The target is a four helix bundle protein from the Terrabacteria group: MSDFRKLEVWQLARRLVADLYVITEGWPRSERYGLASQIQRAGVSIAANVAEGSGRKADGDFRRFVDFALGSASEVECLLILAGDLNLSHTAELETGIEDVRRVRRMLIGLRRSL

The starting binder is a nanobody (VHH): QVQLQESGGGLVQSGGSLRLSCAASRNVLDFIAIGWYRQAPGNQRELVASIYINGTLKYVDSVKGRFTISRDIAENTVYLQMNSLNPEDTAVYYCKGFLIDSGGEEDYWGKGTQVTVSS

Structure prediction before any mutation:
Amino acid sequence: MSDFRKLEVWQLARRLVADLYVITEGWPRSERYGLASQIQRAGVSIAANVAEGSGRKADGDFRRFVDFALGSASEVECLLILAGDLNLSHTAELETGIEDVRRVRRMLIGLRRSL
Amino acid sequence: QVQLQESGGGLVQSGGSLRLSCAASRNVLDFIAIGWYRQAPGNQRELVASIYINGTLKYVDSVKGRFTISRDIAENTVYLQMNSLNPEDTAVYYCKGFLIDSGGEEDYWGKGTQVTVSS
């Protein structure tokens, strides 16, 4: 039985989720059902997929959930870039969020290779 | 099995102070965020203050400079220090904890504690 809490990528994904919520919290109410919600859901999906995959017995199943997490990481990055295009946050905040998701993505690739 | 229990509410005169406590049944650092929300009669529940796992503090504009959120890891408790209270602060105050585990994302709410500010 795997304990996902011991996975460094899961811990980093949790901190990314906090960053994403902080970034999007101050956005206009009209964006809360749109872009902000999508960023938050995609961020949560990274951590949730890693946690679910770690509970699977077969490495092939775990790898599949890591692939889902990688997709969600790409979505977060895409949506943060779009938020910048729409001037929804300060450039420094968005750059920090993008760097954080890229770090998570690199760790997910490493995890996938080990499976 | 996550439980959040608020305490410290009560009746206070305008200009007074109260300290609310939210005791968690597990490590407060297991939460992505723990926050205080309030609901006055006839209104929607609104965010008052949050503390995030990354250390970020957020406050609604109407309480900035008067309220302070903090956490005590040893006591598994999050506090809301409320100073310079006015009647507009009258509400039921709820603690909310947000975490992610193997079952997905979960929001946990306390039962609430009444804060009443008289003029």

Numbering is sequential along each chain, not by an antibody scheme. The site lies on the target's helices, where Val17, Ala18, Tyr21, Val22, Val44, Ala47, Ala48 and Ala51 offer a largely nonpolar surface, accompanied by charged residues such as Arg14, Asp19 and Glu25. The nanobody's CDR1 backbone hydrogen-bonds to Arg14, CDR2 covers the stretch from Ala18 to Glu25, and CDR3 reaches from Tyr21 to the helix bearing Val44.

All structures and binding effects here are calculated predictions that experiments would have to verify. Each candidate alters the nanobody and is compared with the baseline, the best design so far.

## Candidate 1: Ile100 and Ser102

Valine goes in place of Ile100, which touches target Val17, Val44, Ala47 and Ala48, and alanine in place of Ser102, which touches target Phe4. The candidate ranks better and becomes the baseline. Val100 gives up Val17, while Ala102 settles against target Ala51 and Glu52. Compact side chains may fit this helix more closely, though their contributions are not separated here.

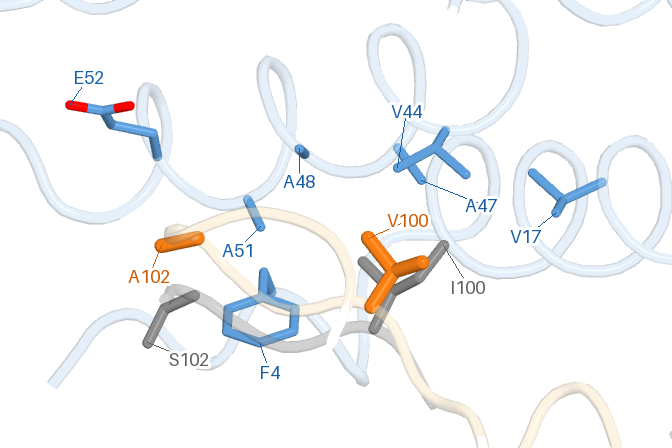
Replacements Val100 and Ala102 (orange), the old side chains (gray), and target residues including Phe4, Val44 and Ala51 (blue). In every panel, a dashed line is a polar contact in that particular model; the discussion ignores those that don't recur across predictions.

## Candidate 2: Asn54

Alanine stands in place of Asn54, which hydrogen-bonds to target Asp19. A much weaker binder is expected. No reliable binding geometry emerges, plausibly because a methyl group cannot supply that hydrogen bond.

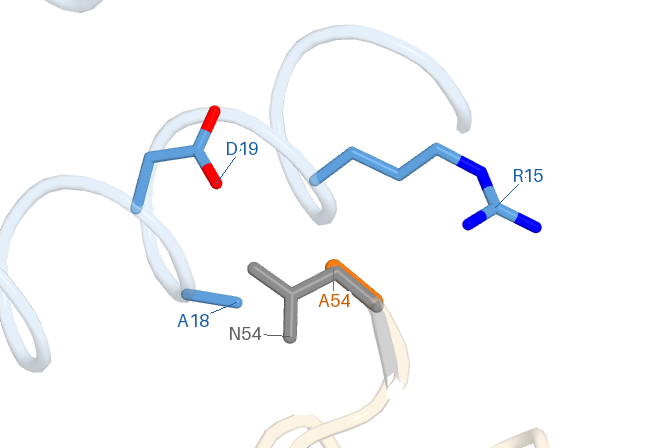
Alanine at 54, overlaid on the baseline pose, near target Arg15, Ala18 and Asp19.

## Candidate 3: Ala102

Serine returns in place of Ala102, which rests on target Ala51 and Glu52. This ranks worse. Serine keeps only the Ala51 contact, suggesting that the spot suits a plain methyl better than a hydroxyl, which is costly to remove from water.

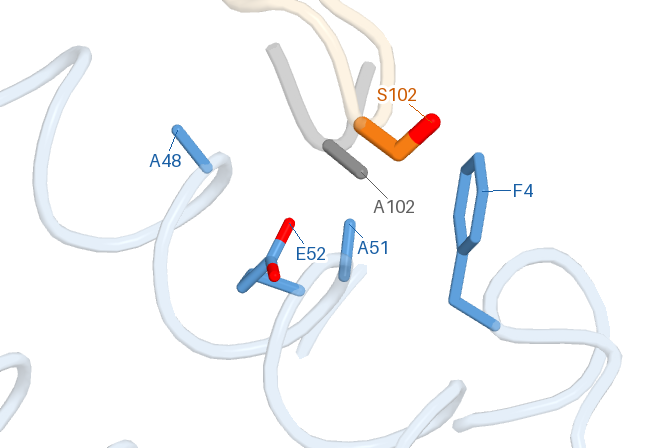
Serine at 102 beside target Ala51 and Glu52.

## Candidate 4: Val100 and Ala102

This candidate has leucine in place of Val100, which contacts target Val44, Ala47 and Ala48, and aspartate in place of Ala102, which contacts target Ala51 and Glu52. It ranks far worse and cannot be placed with confidence. Leucine's shape may fit poorly, aspartate may be repelled by Glu52, or both.

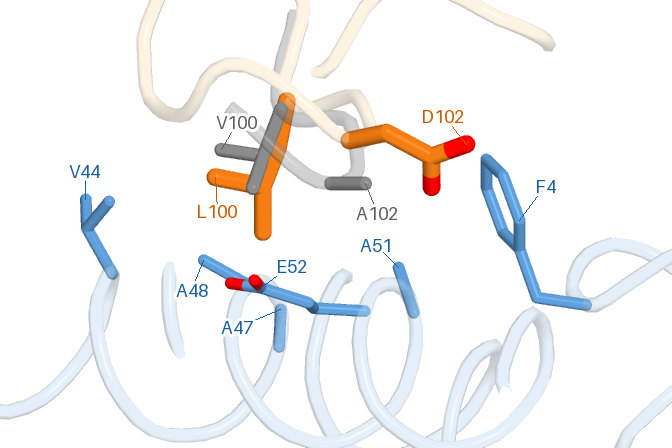
Leucine at 100 and aspartate at 102, overlaid on the baseline pose, near target Val44 and Glu52.

## Candidate 5: Tyr52 and Val100

Arginine goes in place of Tyr52, and tryptophan in place of Val100. The tyrosine lies against target Ala18, Tyr21 and Val22 and hydrogen-bonds to Glu25; the valine sits on the target's Val44 patch. The expected result is a much weaker binder, with no dependable pose. Lost aromatic packing and crowding by tryptophan are both plausible causes.

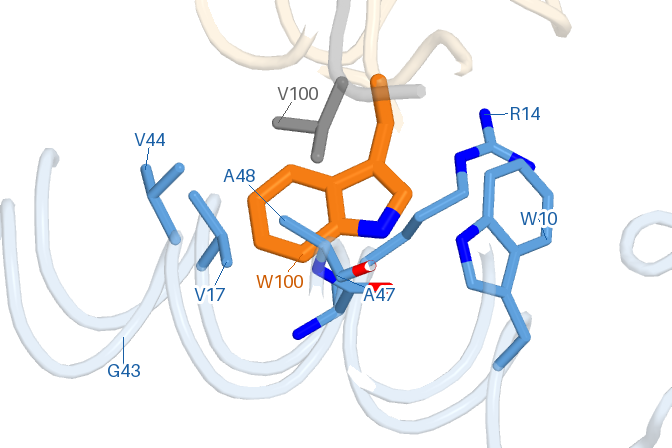
Tryptophan at 100, overlaid on the baseline pose, among target Trp10, Val17 and Val44.

## Candidate 6: Phe98

Methionine stands in place of Phe98, which touches target Val17 and Tyr21. This is expected to be a stronger binder and is carried forward. Met98 retains Tyr21 alone, and binder Val100 loses target Ala47 and Ala48. A flexible chain may adapt better to the tyrosine ring, but the contacts themselves do not explain the gain.

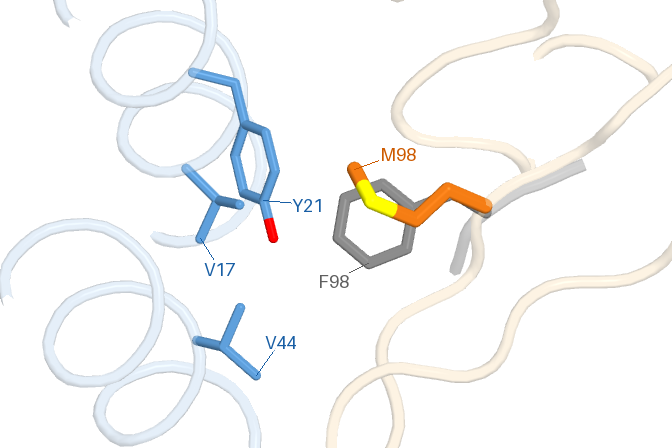
Methionine at 98 with target Val17, Tyr21 and Val44.

## Candidate 7: Val100 and Asp101

Isoleucine goes in place of Val100, now resting on target Val44, and glutamate in place of Asp101, which grazes target Phe4, Ala48 and Ala51. The ranking is essentially unchanged, so the baseline stays. Ile100 meets target Val17 and Ala47, and Glu101 forms a salt bridge with target Arg5. The bridge may be worth little in water, or the replacements may offset each other.

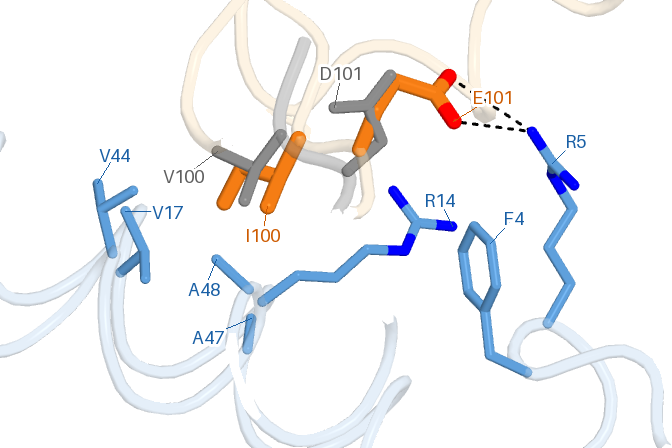
Isoleucine at 100 and glutamate at 101 with target Arg5, Val17 and Ala47.

## Candidate 8: Met98

Here isoleucine sits in place of Met98, a neighbor of target Tyr21. The candidate ranks far worse. Ile98 still touches Tyr21, but binder Glu105 loses its hydrogen bond to that tyrosine, and binder Ile32 trades target Ala18 for Tyr21. Branching next to the backbone probably disturbs the surrounding fit.

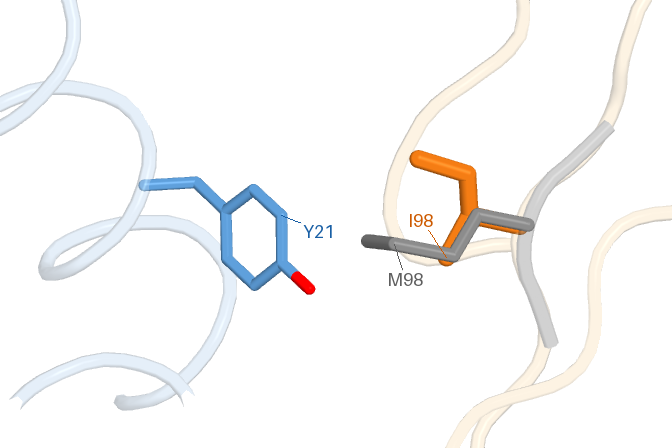
Isoleucine at 98 beside target Tyr21.

## Candidate 9: Phe31 and Asn54

Valine goes in place of Phe31, which only brushes target Arg14, and arginine in place of Asn54, the partner of target Asp19. A much weaker binder is expected. Val31 remains peripheral. Arg54 forms a salt bridge with Asp19 but also lies against target Arg15, so repulsion may outweigh attraction. Losing the Phe31 ring could contribute too.

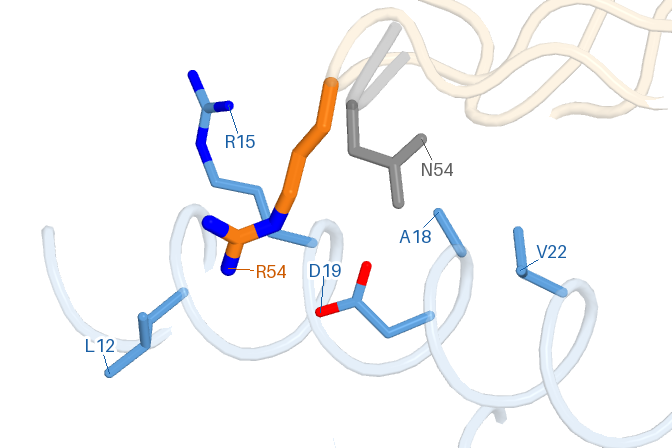
Arginine at 54 near target Arg15 and Asp19.

## Candidate 10: Asn54

The sole replacement is lysine in place of Asn54, which hydrogen-bonds to target Asp19. It ranks worse. Lys54 makes a salt bridge with Asp19, yet binder Ile32 loses target Ala18 and binder Glu105 loses its hydrogen bond to target Tyr21. Accommodating the longer chain seems to cost contacts elsewhere.

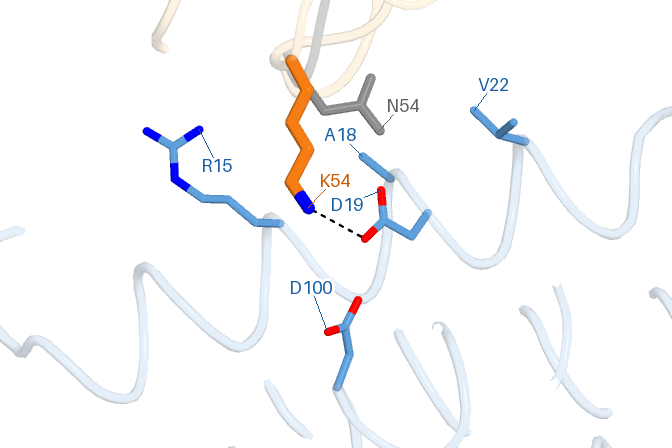
Lysine at 54 with target Arg15, Ala18, Asp19 and Val22.

## Candidate 11: Lys58 and Gly104

Glycine stands in place of Lys58, which lies along target Val22 and Glu25, and asparagine in place of Gly104, which skims target Val44 and Ala48. The pair ranks far worse, and the binding geometry is uncertain. Removing lysine may cost packing, while replacing glycine may strain CDR3.

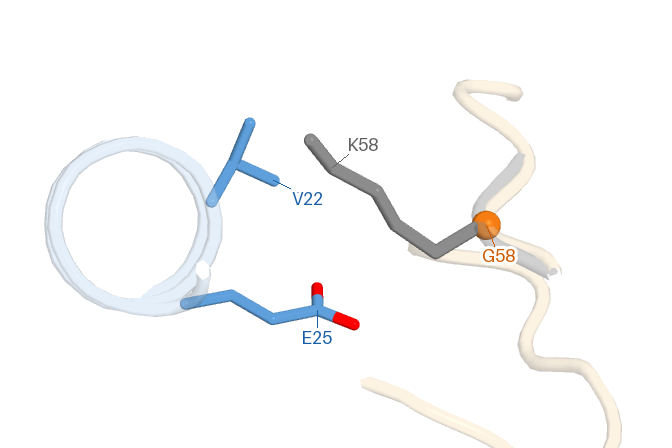
Glycine at 58, overlaid on the baseline pose, near target Val22 and Glu25.

## Candidate 12: Val100

Phenylalanine goes in place of Val100, which contacts target Val44. This is expected to be a much weaker binder, and no convincing complex emerges. The ring is probably too bulky for the space against the helices.

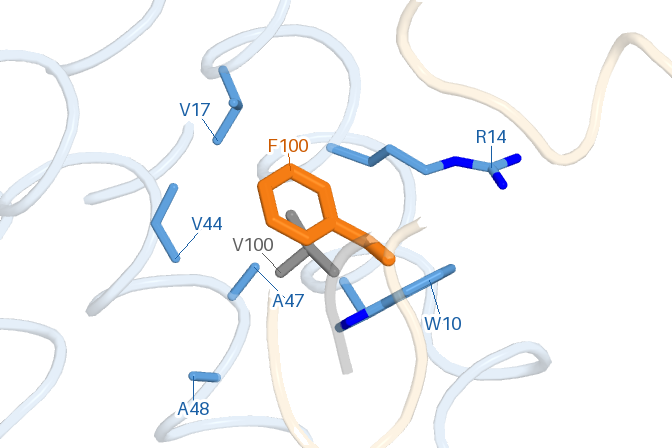
Phenylalanine at 100 among target Trp10, Val17, Val44 and Ala47.

## Candidate 13: Phe31 and Ile32

Tyrosine sits in place of Phe31, at the fringe of target Arg14, and valine in place of Ile32, which touches target Arg14, Val17 and Ala18. The candidate ranks far worse, without a trustworthy pose. Shortening residue 32 may leave a packing gap, although the added hydroxyl at 31 could also unsettle CDR1.

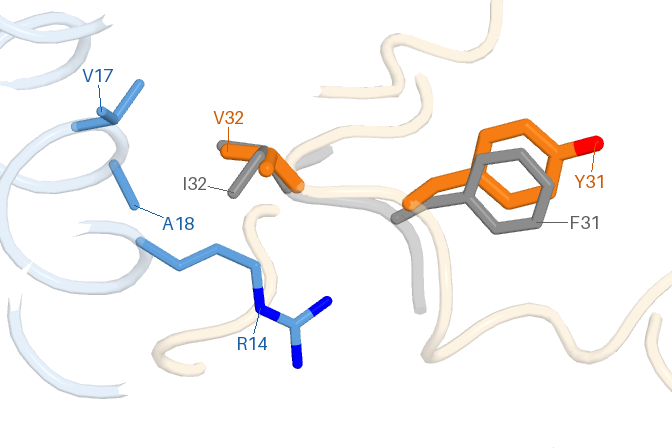
Tyrosine at 31 and valine at 32 with target Arg14, Val17 and Ala18.

## Candidate 14: Val100 and Ala102

Leucine in place of Val100 and aspartate in place of Ala102 recur, now alongside binder Met98. The valine touches target Val44, and the alanine target Ala51 and Glu52. Again the pair ranks far worse and lacks a reliable placement. Met98 apparently does not relieve the suspected mismatch of shape or charge.

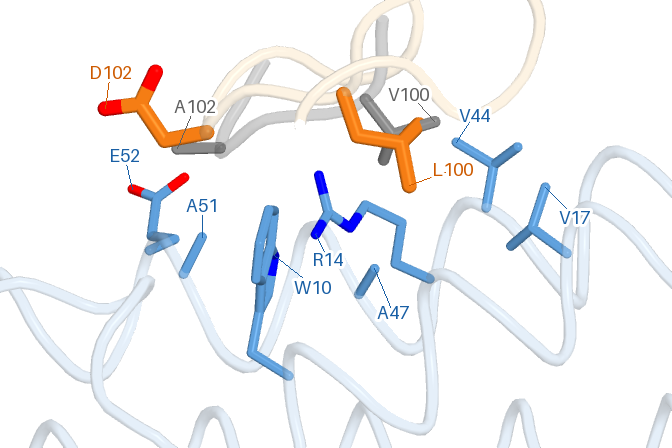
Leucine at 100 and aspartate at 102 with target Val44, Ala51 and Glu52.

## Candidate 15: Asp101 and Ala102

Valine goes in place of Asp101, in glancing contact with target Phe4, Ala48 and Ala51, and arginine in place of Ala102, which rests on target Ala51 and Glu52. A weaker binder is expected. Val101 grazes Ala48, Arg102 contacts Phe4 and Ala51 and hydrogen-bonds to the latter's backbone, and binder Val100 regains target Ala47. These additions do not explain the decline; immobilizing arginine or exposing valine may carry a cost.

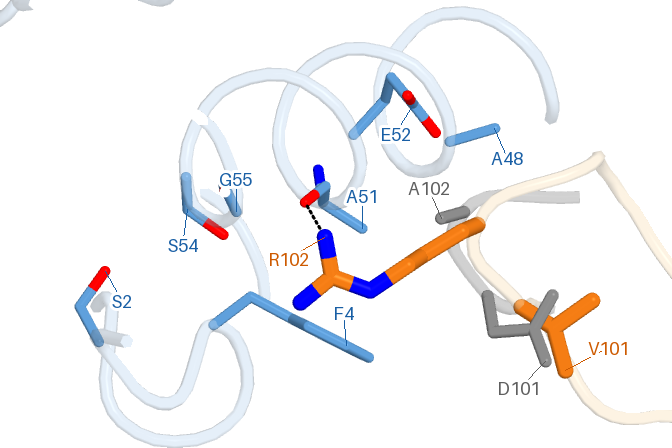
Valine at 101 and arginine at 102 with target Phe4, Ala48 and Ala51.

## Candidate 16: Ala33 and Glu106

Valine stands in place of Ala33, and glutamine in place of Glu106; neither old residue consistently touches the target. The candidate ranks better and becomes the baseline. The new residues make no lasting target contact either, but binder Val100 recovers target Ala47 and Ala48. One or both replacements may act indirectly by adjusting the position of CDR3.

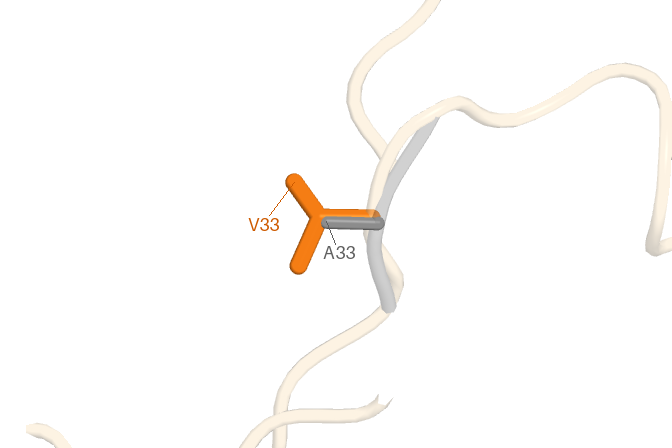
Valine at 33, with no target residue near enough to draw.

## The resulting interface

Candidate 16 is the best design overall and ranks far better than the start: QVQLQESGGGLVQSGGSLRLSCAASRNVLDFIVIGWYRQAPGNQRELVASIYINGTLKYVDSVKGRFTISRDIAENTVYLQMNSLNPEDTAVYYCKGMLVDAGGEQDYWGKGTQVTVSS

It carries Val33, Met98, Val100, Ala102 and Gln106, and its interface is predicted with confidence.

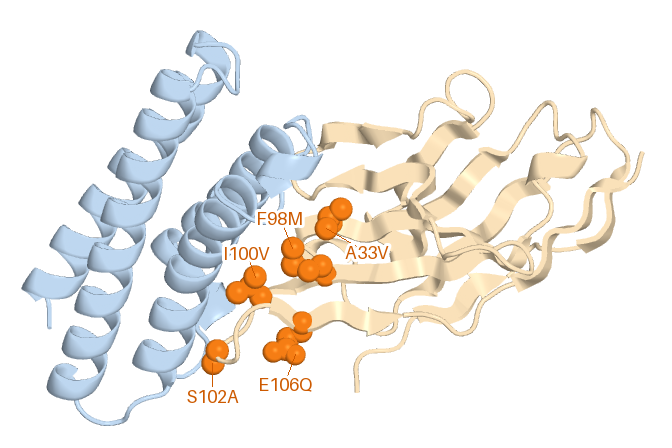
The final complex, with the target pale blue, the binder pale orange and the changed side chains as orange spheres.

The predictions favor compact nonpolar side chains against the target helix running from Val44 to Glu52. Binder position 100 suits valine, with isoleucine tolerated alongside Glu101, and position 102 suits alanine. At 98, flexible methionine against target Tyr21 is preferred to phenylalanine and especially to isoleucine. At 54, short, neutral asparagine is the favored partner for target Asp19. Val33 and Gln106 are favored as a pair.

Binder Ile32, Tyr52 and Lys58 supply aliphatic and aromatic packing along the target from Val17 to Glu25 and appear worth keeping, though each is replaced only alongside another residue. The predictions discourage aromatic bulk at 100, leucine there combined with aspartate at 102, and long positive side chains at 54, even when they add a salt bridge.